Questions on Binding a Serine Aminopeptidase S33 Domain with a Minibinder

How does a small helical protein hold a surface that is greasy in one place and charged in the next? The target is a serine aminopeptidase S33 domain-containing protein from Thermotogota. The site offers a nonpolar patch (P202, L204, P205, F211), the aromatic Y203, acids at E143, D197, D212 and E221, and lysines at K207 and K208. A binder must cover the patch and still answer each charge.

Target sequence: MSILESFTLGEKGKRIFGIVECPATGKSFPTVLMFHGFTGEHIVSTFKFPRLSRRLVEKGIATVRFDFRGSGDSEGEFSEMSPLTELRDAEEVYSFVRSREWCSDRLGVVGYSLGGMVGSLFAGRHPEIKALLLWSPVIMNQEFFNRKDYTFESAEDYKDVLGLKLGSIFFDDGRSVDASEELKSYDGDLLIVHGSDDESVPYLPVKKYAFDRGLKLHTVEGANHKYQRIDWIEELFSVSSEFLAKTLL

Starting minibinder sequence: SYHLDLTKESIEEARELDPKEAYKLLLYAYKYIRGYGDEDDPEAQETKAYLENTLIPEYREMAQ

Computed backbone of the complex, before any changes:
């Protein structure tokens, strides 16, 4: 009983691909945008985004997931992608979504991993966002982007990451902002979900940040970055859908 | 280093907690330094060993 439709935004060569999923009945819905992680796309491994989306749509919440430029079915070069180009992509998708008759003024964001950094920046700049859900987020981005093993000899240089060309702009832009500081401007509801055994985005710094800020952190004990067990991922979906329903409905 | 400093802060924090909470924090600290600590830094390796061989066993006993 849901509506599932694709969309594209932008000019040829720079298009963004995305998916809208809406409840079949009703006129206007709370709406959640979903921001994928590094080297990801709008589905996210083990189908986490569509699986969460279906749960939210059953509760009367519309969802929007999309590929950042340079990723998935969107156009552009991965070598020109950065957290700031992703933030601009999110702004474009947001403008599109806000113009839709089905999009109410009750708005949320889900950000996974690097998409959690983008979500933090986005929510910090958009006071109308009332629910922010961060899955294993990059928040202490200064530590993340100041790693010694990533140096570039020129603007044309790149690092080979899983067969993708990672450009210096990724690190330059990643270092140019402070997501942990910008998130302080966000006044809506916030839940962080993080696996205690995350090997990609370390748990302990996120735990300390949440404690220092008085933020809600849900720990999935033993879970890795991708929540690769049935009990872990079911816990992730359960707390996520509960939080978004409570804050948006 | 940042990783070592945060690990050492967590150890000091654990000394102020209930044994069950301290034990969990020490486990988190151990997993953190094991995954992110500088393998070439003797102090990071000593801290990792201190957690593994001394603190965690002691707090596991106290947390029972």
């Amino acid at each position: 009983m849901s509506i599932l439709e694709s969309f594209t935004l932008g000019e040829k060569g720079k298009r963004i691909f995305g998916i809208v999923e809406c409840p079949a009945t009703g006129k206007s819905f709370p709406t959640v945008l979903m921001f994928h992680g590094f080297t990801g796309e709008h589905i996210v491994s083990t189908f986490k985004f569509p699986r969460l989306s279906r749960r939210l749509v059953e509760k009367g919440i519309a969802t929007v997931r999309f590929d950042f430029r340079g990723s998935g079915d969107s156009e552009g070069e991965f070598s020109e992608m950065s957290p700031l180009t992703e933030l601009r992509d999110a702004e474009e998708v947001y403008s599109f979504v806000r113009s839709r008759e089905w999009c109410s003024d009750r708005l949320g964001v889900v950000g996974y991993s690097l998409g959690g950094m983008v979500g933090s920046l986005f929510a910090g700049r958009h006071p109308e966002i009332k629910a922010l859900l961060l899955w294993s987020p990059v928040i202490m981005n200064q530590e993340f982007f100041n790693r010694k093993d990533y140096t570039f000899e020129s603007a044309e240089d790149y690092k080979d990451v899983l067969g993708l060309k990672l450009g210096s702009i990724f690190f330059d832009d990643g270092r140019s902002v402070d997501a942990s500081e910008e998130l302080k401007s966000y006044d809506g509801d916030l839940l962080i979900v993080h696996g205690s055994d995350d090997e990609s985005v370390p748990y302990l710094p996120v735990k300390k940040y949440a404690f220092d800020r008085g933020l809600k952190l849900h720990t999935v004990e033993g879970a890795n970055h991708k929540y690769q067990r049935i009990d872990w991922i079911e816990e992730l979906f359960s707390v996520s859908s509960e939080f978004l329903a409570k804050t948006l409905l | 280093s940042y990783h070592l400093d945060l690990t050492k802060e967590s150890i000091e924090e654990a000394r102020e907690l209930d044994p069950k909470e301290a034990y969990k924090l020490l486990l988190y600290a151990y997993k953190y330094i094991r995954g992110y600590g500088d393998e070439d830094d003797p102090e990071a390796q000593e801290t990792k060993a201190y957690l593994e061989n001394t603190l965690i066993p002691e707090y596991r006993e106290m947390a029972q």

In the starting model, two binder helices meet the site. On helix 1, Y2 rests against E143, L6 covers L204, P205 and K208, and E9 forms a salt bridge with K208. On helix 2, K24 pairs with E221 and K31 with D197. Y28 touches S196, Y203 and K207 and hydrogen-bonds to E221, while Y32 and Y36 cover P202, Y32 also reaching L204 and P205.

All structures here are models, and whether a mutation strengthens, weakens or preserves binding is likewise a computed judgment, not a measurement. Each mutant is compared with the reference, the best design so far.

1. Is the mutant with E13→N (helix 1) and Y36→F (helix 2) a weaker or stronger partner for the target?

Result: Stronger, it appears; the predicted gain is plain, and both mutations enter the reference. Residue 13 has no steady target contact before or after. Y36 touches P202, whereas F36 also reaches E199 and S200. That wider contact may help, but the two mutations are not separated.

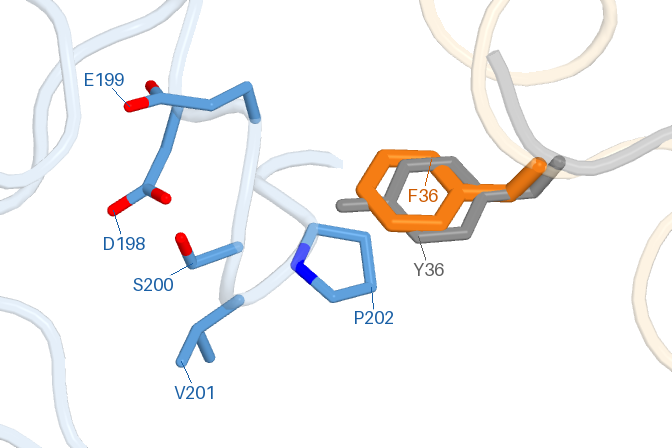
Close-up of Y36→F near the target's E199, S200 and P202, with the old side chain gray, the new one orange and the target's residues blue. Throughout, dashed lines are the polar contacts of just the one model drawn; a bond that most other predictions lack is treated as absent in the text.

2. For the mutant with Y2→S (helix 1) and K31→R (helix 2), in which direction does binding to the target change?

Result: Downward, and by a large margin in the prediction; the reference stands. Y2 lies against E143, while S2 makes only slight contact there. K31 has a salt bridge with D197; R31 still touches D197 but the bridge is gone. Serine's small size probably costs contact, and keeping a positive charge at 31 does not by itself keep the pairing.

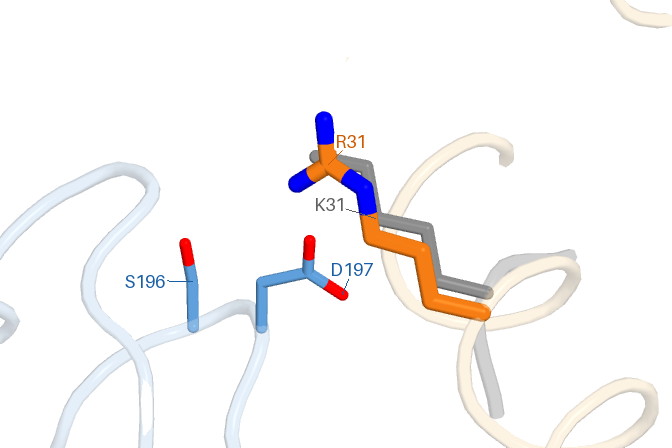
Close-up of K31→R beside the target's S196 and D197.

3. Is the mutant with L6→Y (helix 1) and K31→H (helix 2) worse at binding the target than the reference?

Result: Yes, far worse by prediction, so the reference is unchanged. L6 covers L204, P205 and K208, and K31 pairs with D197. The mutant's model gives no dependable placement on the target, so its new contacts cannot be read. Tyrosine may be too bulky for the space leucine fills, though the histidine could equally be at fault.

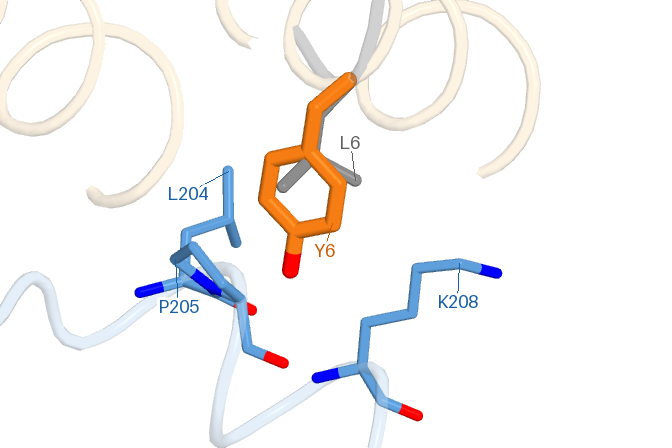
Close-up of L6→Y, laid onto the earlier design's position, with the target's L204, P205 and K208.

4. What is the binding consequence of Y2→R (helix 1) with F36→Y (helix 2)?

Result: Decline, predicted to be large; neither mutation is kept. In the reference, Y2 sits on E143 and F36 on E199, S200 and P202. The mutant cannot be docked reliably in the model. An arginine facing E143 looks sensible on charge alone, so the contacts do not explain this result.

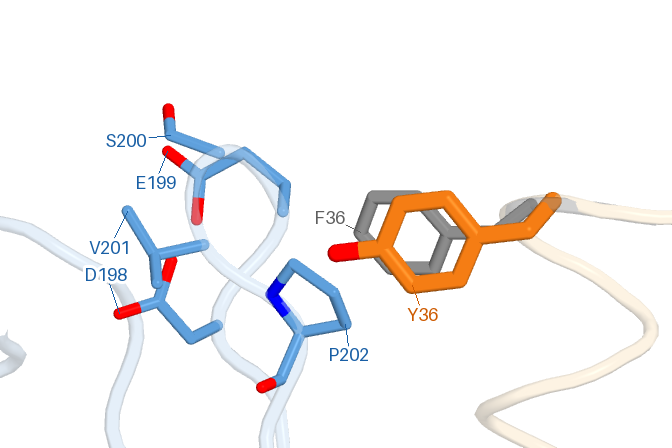
Close-up of F36→Y, laid onto the earlier design's position, with the target's E199, S200 and P202.

5. Is the mutant with Y2→H (helix 1) and K31→Y (helix 2) a weaker or stronger partner?

Result: Weaker, it appears, and by a wide predicted margin; the reference holds. Y2 contacts E143 and K31 bridges to D197, but the mutant's arrangement on the target is too uncertain to interpret. Tyrosine cannot supply lysine's positive charge to D197, a likely part of the loss.

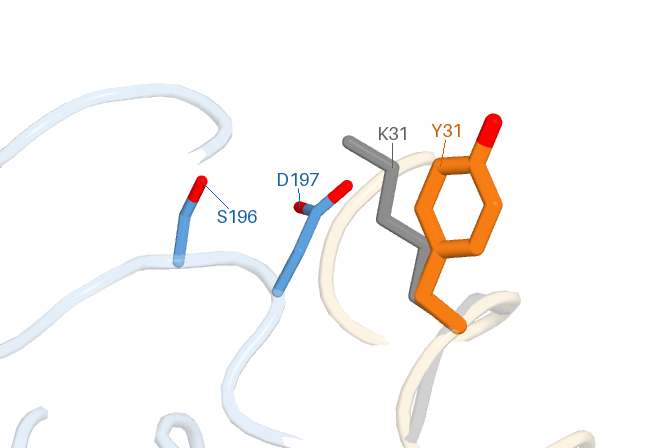
Close-up of K31→Y, laid onto the earlier design's position, with the target's S196 and D197.

6. For the mutant with Y32→E and F36→D, both on helix 2, in which direction does binding change?

Result: Downward, with a large predicted drop; both mutations are set aside. Y32 covers P202, L204 and P205, and F36 covers E199, S200 and P202. No trustworthy interface is modelled for the mutant. Two acids replacing two aromatics on a largely nonpolar surface is a probable cause.

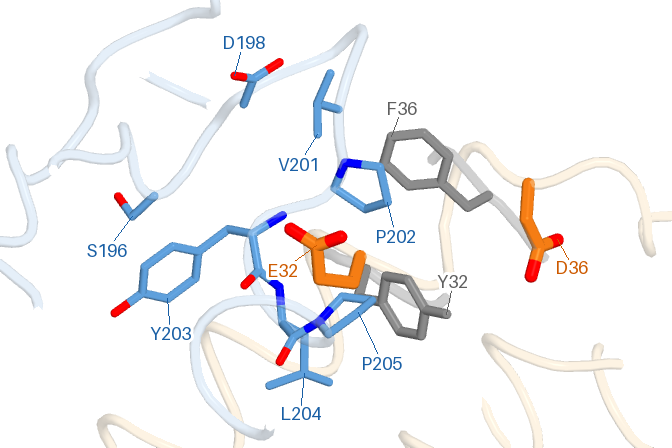
Close-up of Y32→E and F36→D, laid onto the earlier design's position, with the target's P202, L204 and P205.

7. Is the mutant with Y2→S and E9→D, both on helix 1, worse than the reference?

Result: Yes, it is plainly worse by prediction, and the reference remains. S2 replaces tyrosine's contact with a hydrogen bond to E143. E9 touches K208 and forms a salt bridge with it; D9 has no steady contact. Aspartate keeps the charge but is shorter, so it may fall short of the lysine.

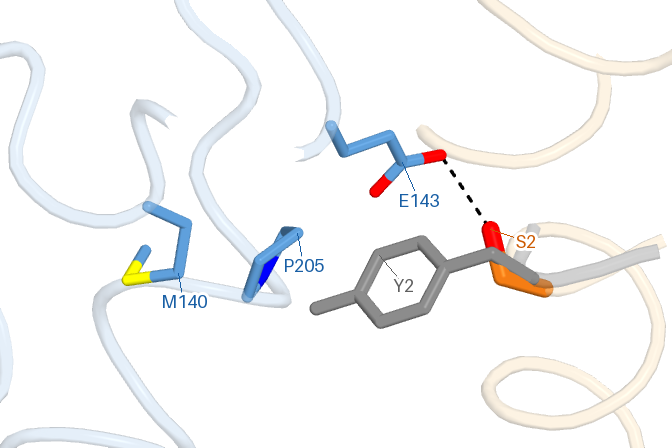
Close-up of Y2→S near the target's M140, E143 and P205.

8. What is the binding consequence of L6→V with T7→V, both on helix 1?

Result: Improvement, a plain one by prediction, and both valines join the reference. V6 keeps L204 and P205 but gives up K208; V7 gains only a light touch on L204. Elsewhere S10 now meets L204, and N13 and E16 meet F211, while K31 loses its packing on D197 and F36 its contact with E199. The smaller residue 6 may let helix 1 sit closer, but that is a guess.

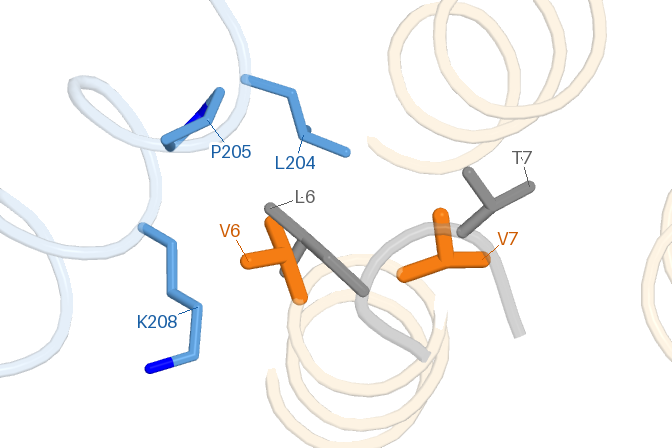
Close-up of L6→V and T7→V near the target's L204, P205 and K208.

9. Is the mutant with L17→F (loop after helix 1) and Y28→T (helix 2) a weaker or stronger partner?

Result: Weaker, it appears, with a large predicted loss; the reference is unchanged. L17 rests on F211, but F17 finds no steady contact. Y28 touches S196, Y203 and E221 and hydrogen-bonds to E221; T28 reaches only Y203 and L204. S10 also loses L204. Threonine is probably too small to do tyrosine's work.

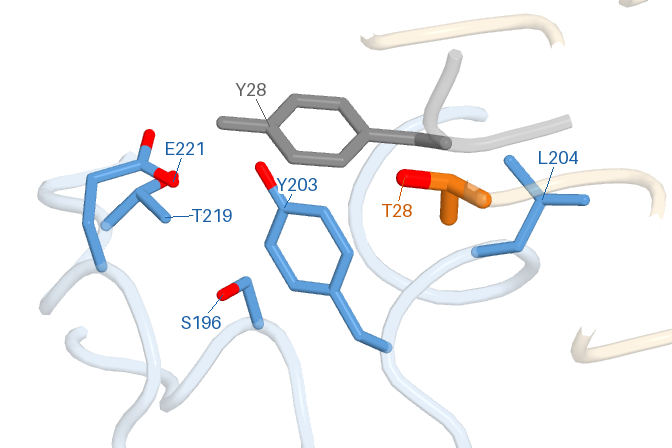
Close-up of Y28→T near the target's S196, Y203, L204 and E221.

10. For the mutant with S10→R (helix 1) and F36→Q (helix 2), in which direction does binding change?

Result: Downward, far downward in the prediction; neither mutation is retained. S10 contacts L204, while F36 has no steady contact in this reference. The mutant yields no reliable complex. A large, positive arginine near K207 and K208 is likely unwelcome, though glutamine's share is unknown.

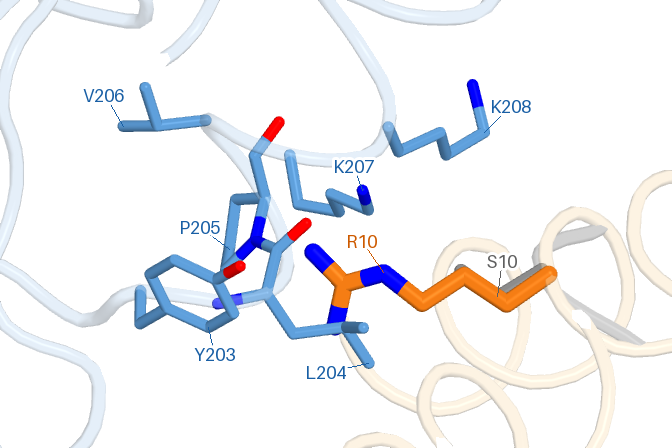
Close-up of S10→R, laid onto the earlier design's position, with the target's L204, K207 and K208.

11. Is the mutant with V6→F (helix 1) and Y28→V (helix 2) worse than the reference?

Result: Yes, far worse as modelled, and the reference stays. V6 covers L204 and P205; Y28 contacts S196, Y203 and E221, with a hydrogen bond to E221. The mutant's placement is unresolved. Valine cannot make a side-chain hydrogen bond to E221, which may contribute, as may the bulk of F6.

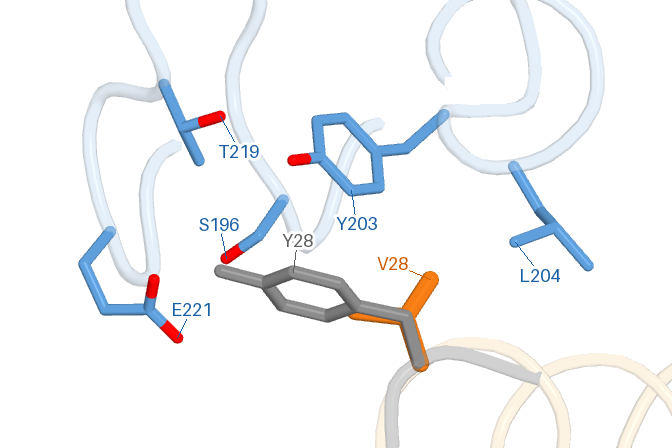
Close-up of Y28→V, laid onto the earlier design's position, with the target's S196, Y203 and E221.

12. What is the binding consequence of E16→K (helix 1) with F36→Y (helix 2)?

Result: Improvement, plain in the prediction, and both mutations are carried forward. K16 rests on F211 just as E16 does. F36 has no steady contact, whereas Y36, the starting residue restored, touches P202. The recovered contact may help, but the contribution of each mutation is unresolved.

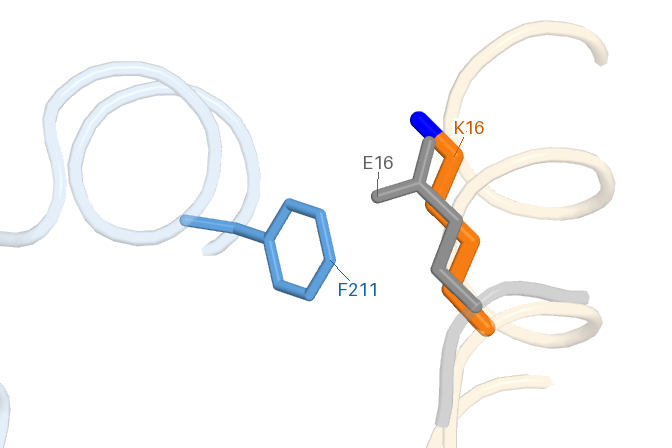
Close-up of E16→K beside the target's F211.

13. Is the mutant with K16→G (helix 1) and Y28→D (helix 2) a weaker or stronger partner?

Result: Weaker, it appears, and the predicted fall is large; the reference holds. G16 loses F211. Y28 touches S196 and Y203 and hydrogen-bonds to E221; D28 keeps Y203 and gains a salt bridge with K207, but loses the other two. Placing an acid near E221 probably offsets that new bridge.

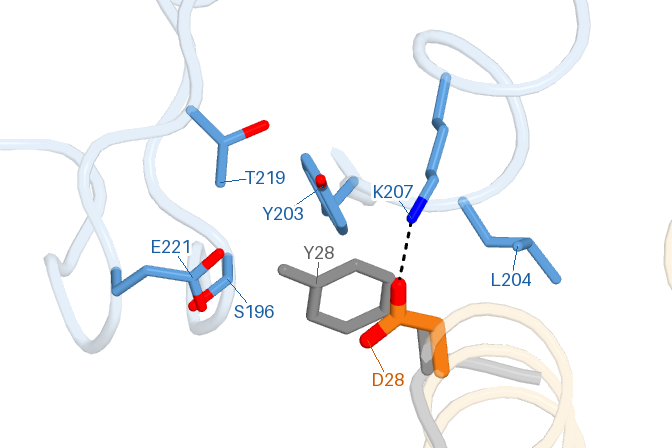
Close-up of Y28→D near the target's Y203, K207 and E221.

14. For the mutant with Y28→N and K31→M, both on helix 2, in which direction does binding change?

Result: Downward, by a large predicted step; both are dropped. Y28 holds S196, Y203 and E221, and K31 bridges to D197. The mutant's interface cannot be read with confidence. Methionine has no charge to offer D197, and asparagine lacks tyrosine's aromatic ring, so either loss could matter.

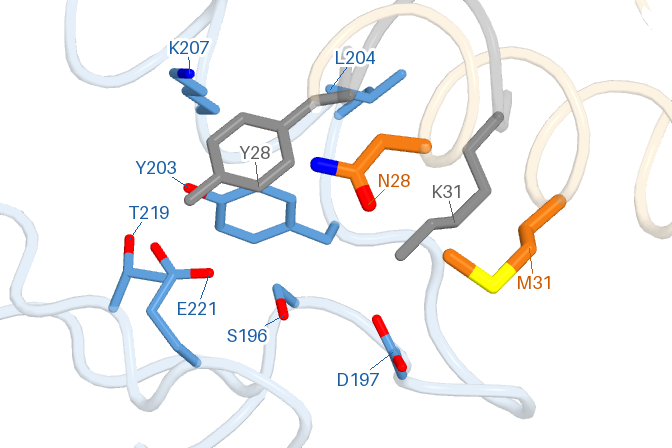
Close-up of Y28→N and K31→M near the target's D197, Y203 and E221.

15. Is the mutant with V6→L and N13→H, both on helix 1, worse than the reference?

Result: Yes, plainly worse by prediction, so the reference stands. L6 keeps L204 and P205 and regains K208. H13 still touches F211 but loses N13's hydrogen bond to D212. S10 also leaves L204 and K16 leaves F211, while E9 moves away from the like charge of D212. The lost contacts along helix 1 probably outweigh what leucine regains.

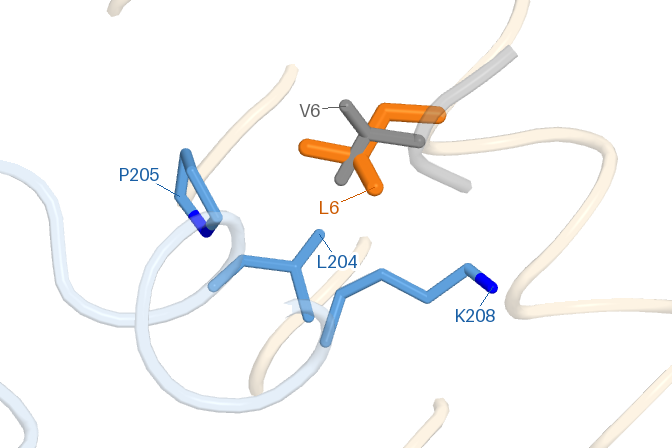
Close-up of V6→L near the target's L204, P205 and K208.

16. What is the binding consequence of S10→D (helix 1) with L25→Y (helix 2)?

Result: Decline, a large one in the prediction; neither is adopted. D10 keeps L204 and adds a salt bridge with K207, and Y25 still touches K207 as L25 does. Yet V6 loses P205, and N13 loses both F211 and its hydrogen bond to D212. The new bridge seemingly does not repay those losses.

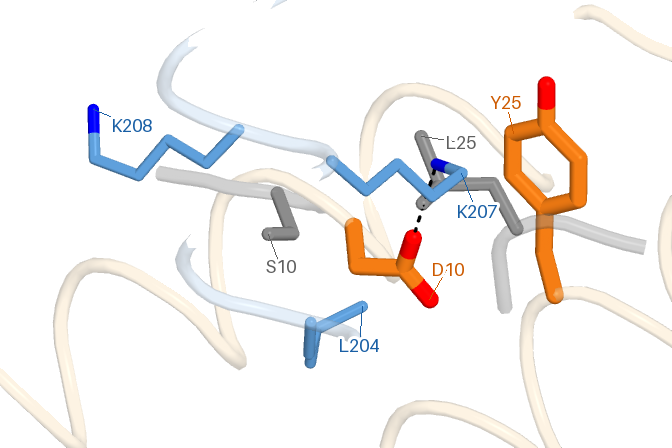
Close-up of S10→D and L25→Y near the target's L204, K207 and K208.

17. Is the mutant with Y28→H and K31→Y, both on helix 2, a weaker or stronger partner?

Result: Weaker, it appears, again by a large predicted margin; the reference is unchanged. Y28 contacts S196, Y203 and E221, and K31 pairs with D197. No dependable complex is modelled for the mutant. The loss of lysine's charge opposite D197 is a likely factor, but histidine's effect cannot be separated.

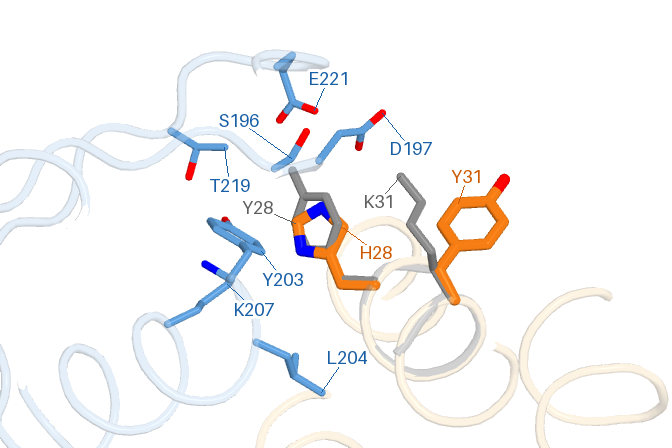
Close-up of Y28→H and K31→Y, laid onto the earlier design's position, with the target's D197, Y203 and E221.

The best design is therefore the reference formed by the E16→K and F36→Y mutant. It differs from the start by L6→V, T7→V, E13→N and E16→K, with residue 36 back to tyrosine. Its predicted binding is far better than the start's, and its modelled interface is confident.

Final minibinder sequence: SYHLDVVKESIENARKLDPKEAYKLLLYAYKYIRGYGDEDDPEAQETKAYLENTLIPEYREMAQ

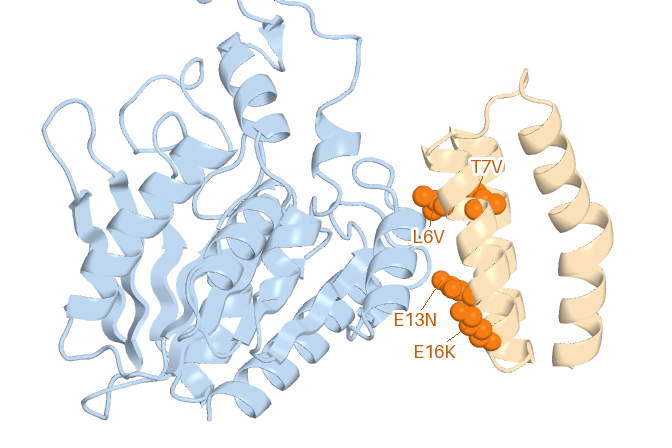
The whole final complex, with the target pale blue, the binder pale orange and the side chains that differ from the start shown as orange spheres.

What does this target want from a binder? The predictions favor a compact nonpolar residue at binder position 6, against L204 and P205: valine arrives with a gain, while tyrosine and phenylalanine appear only in failing mutants. Next to it, S10 is best left small and uncharged. Further along, N13, K16 and L17 gather around F211, with N13 also bonding to D212.

On helix 2, the predictions favor tyrosine at 28, which combines contact with S196 and Y203 and a hydrogen bond to E221; threonine, valine, aspartate, asparagine and histidine all accompany large losses. They favor lysine at 31 opposite D197, where even arginine does poorly. Y32 covers the proline and leucine patch, and an acid there is best avoided. Position 36 accepts tyrosine or phenylalanine in improving mutants, but not aspartate or glutamine in those tried.

At the edges, Y2 against E143 and E9 against K208 are worth keeping, since every mutant that changes them declines. A new salt bridge is no guarantee: those gained by D10 and D28 come with lost contacts and weaker predicted binding. Because mutations are tested in pairs, these remain preferences of the models, and single mutants would be needed to assign each effect.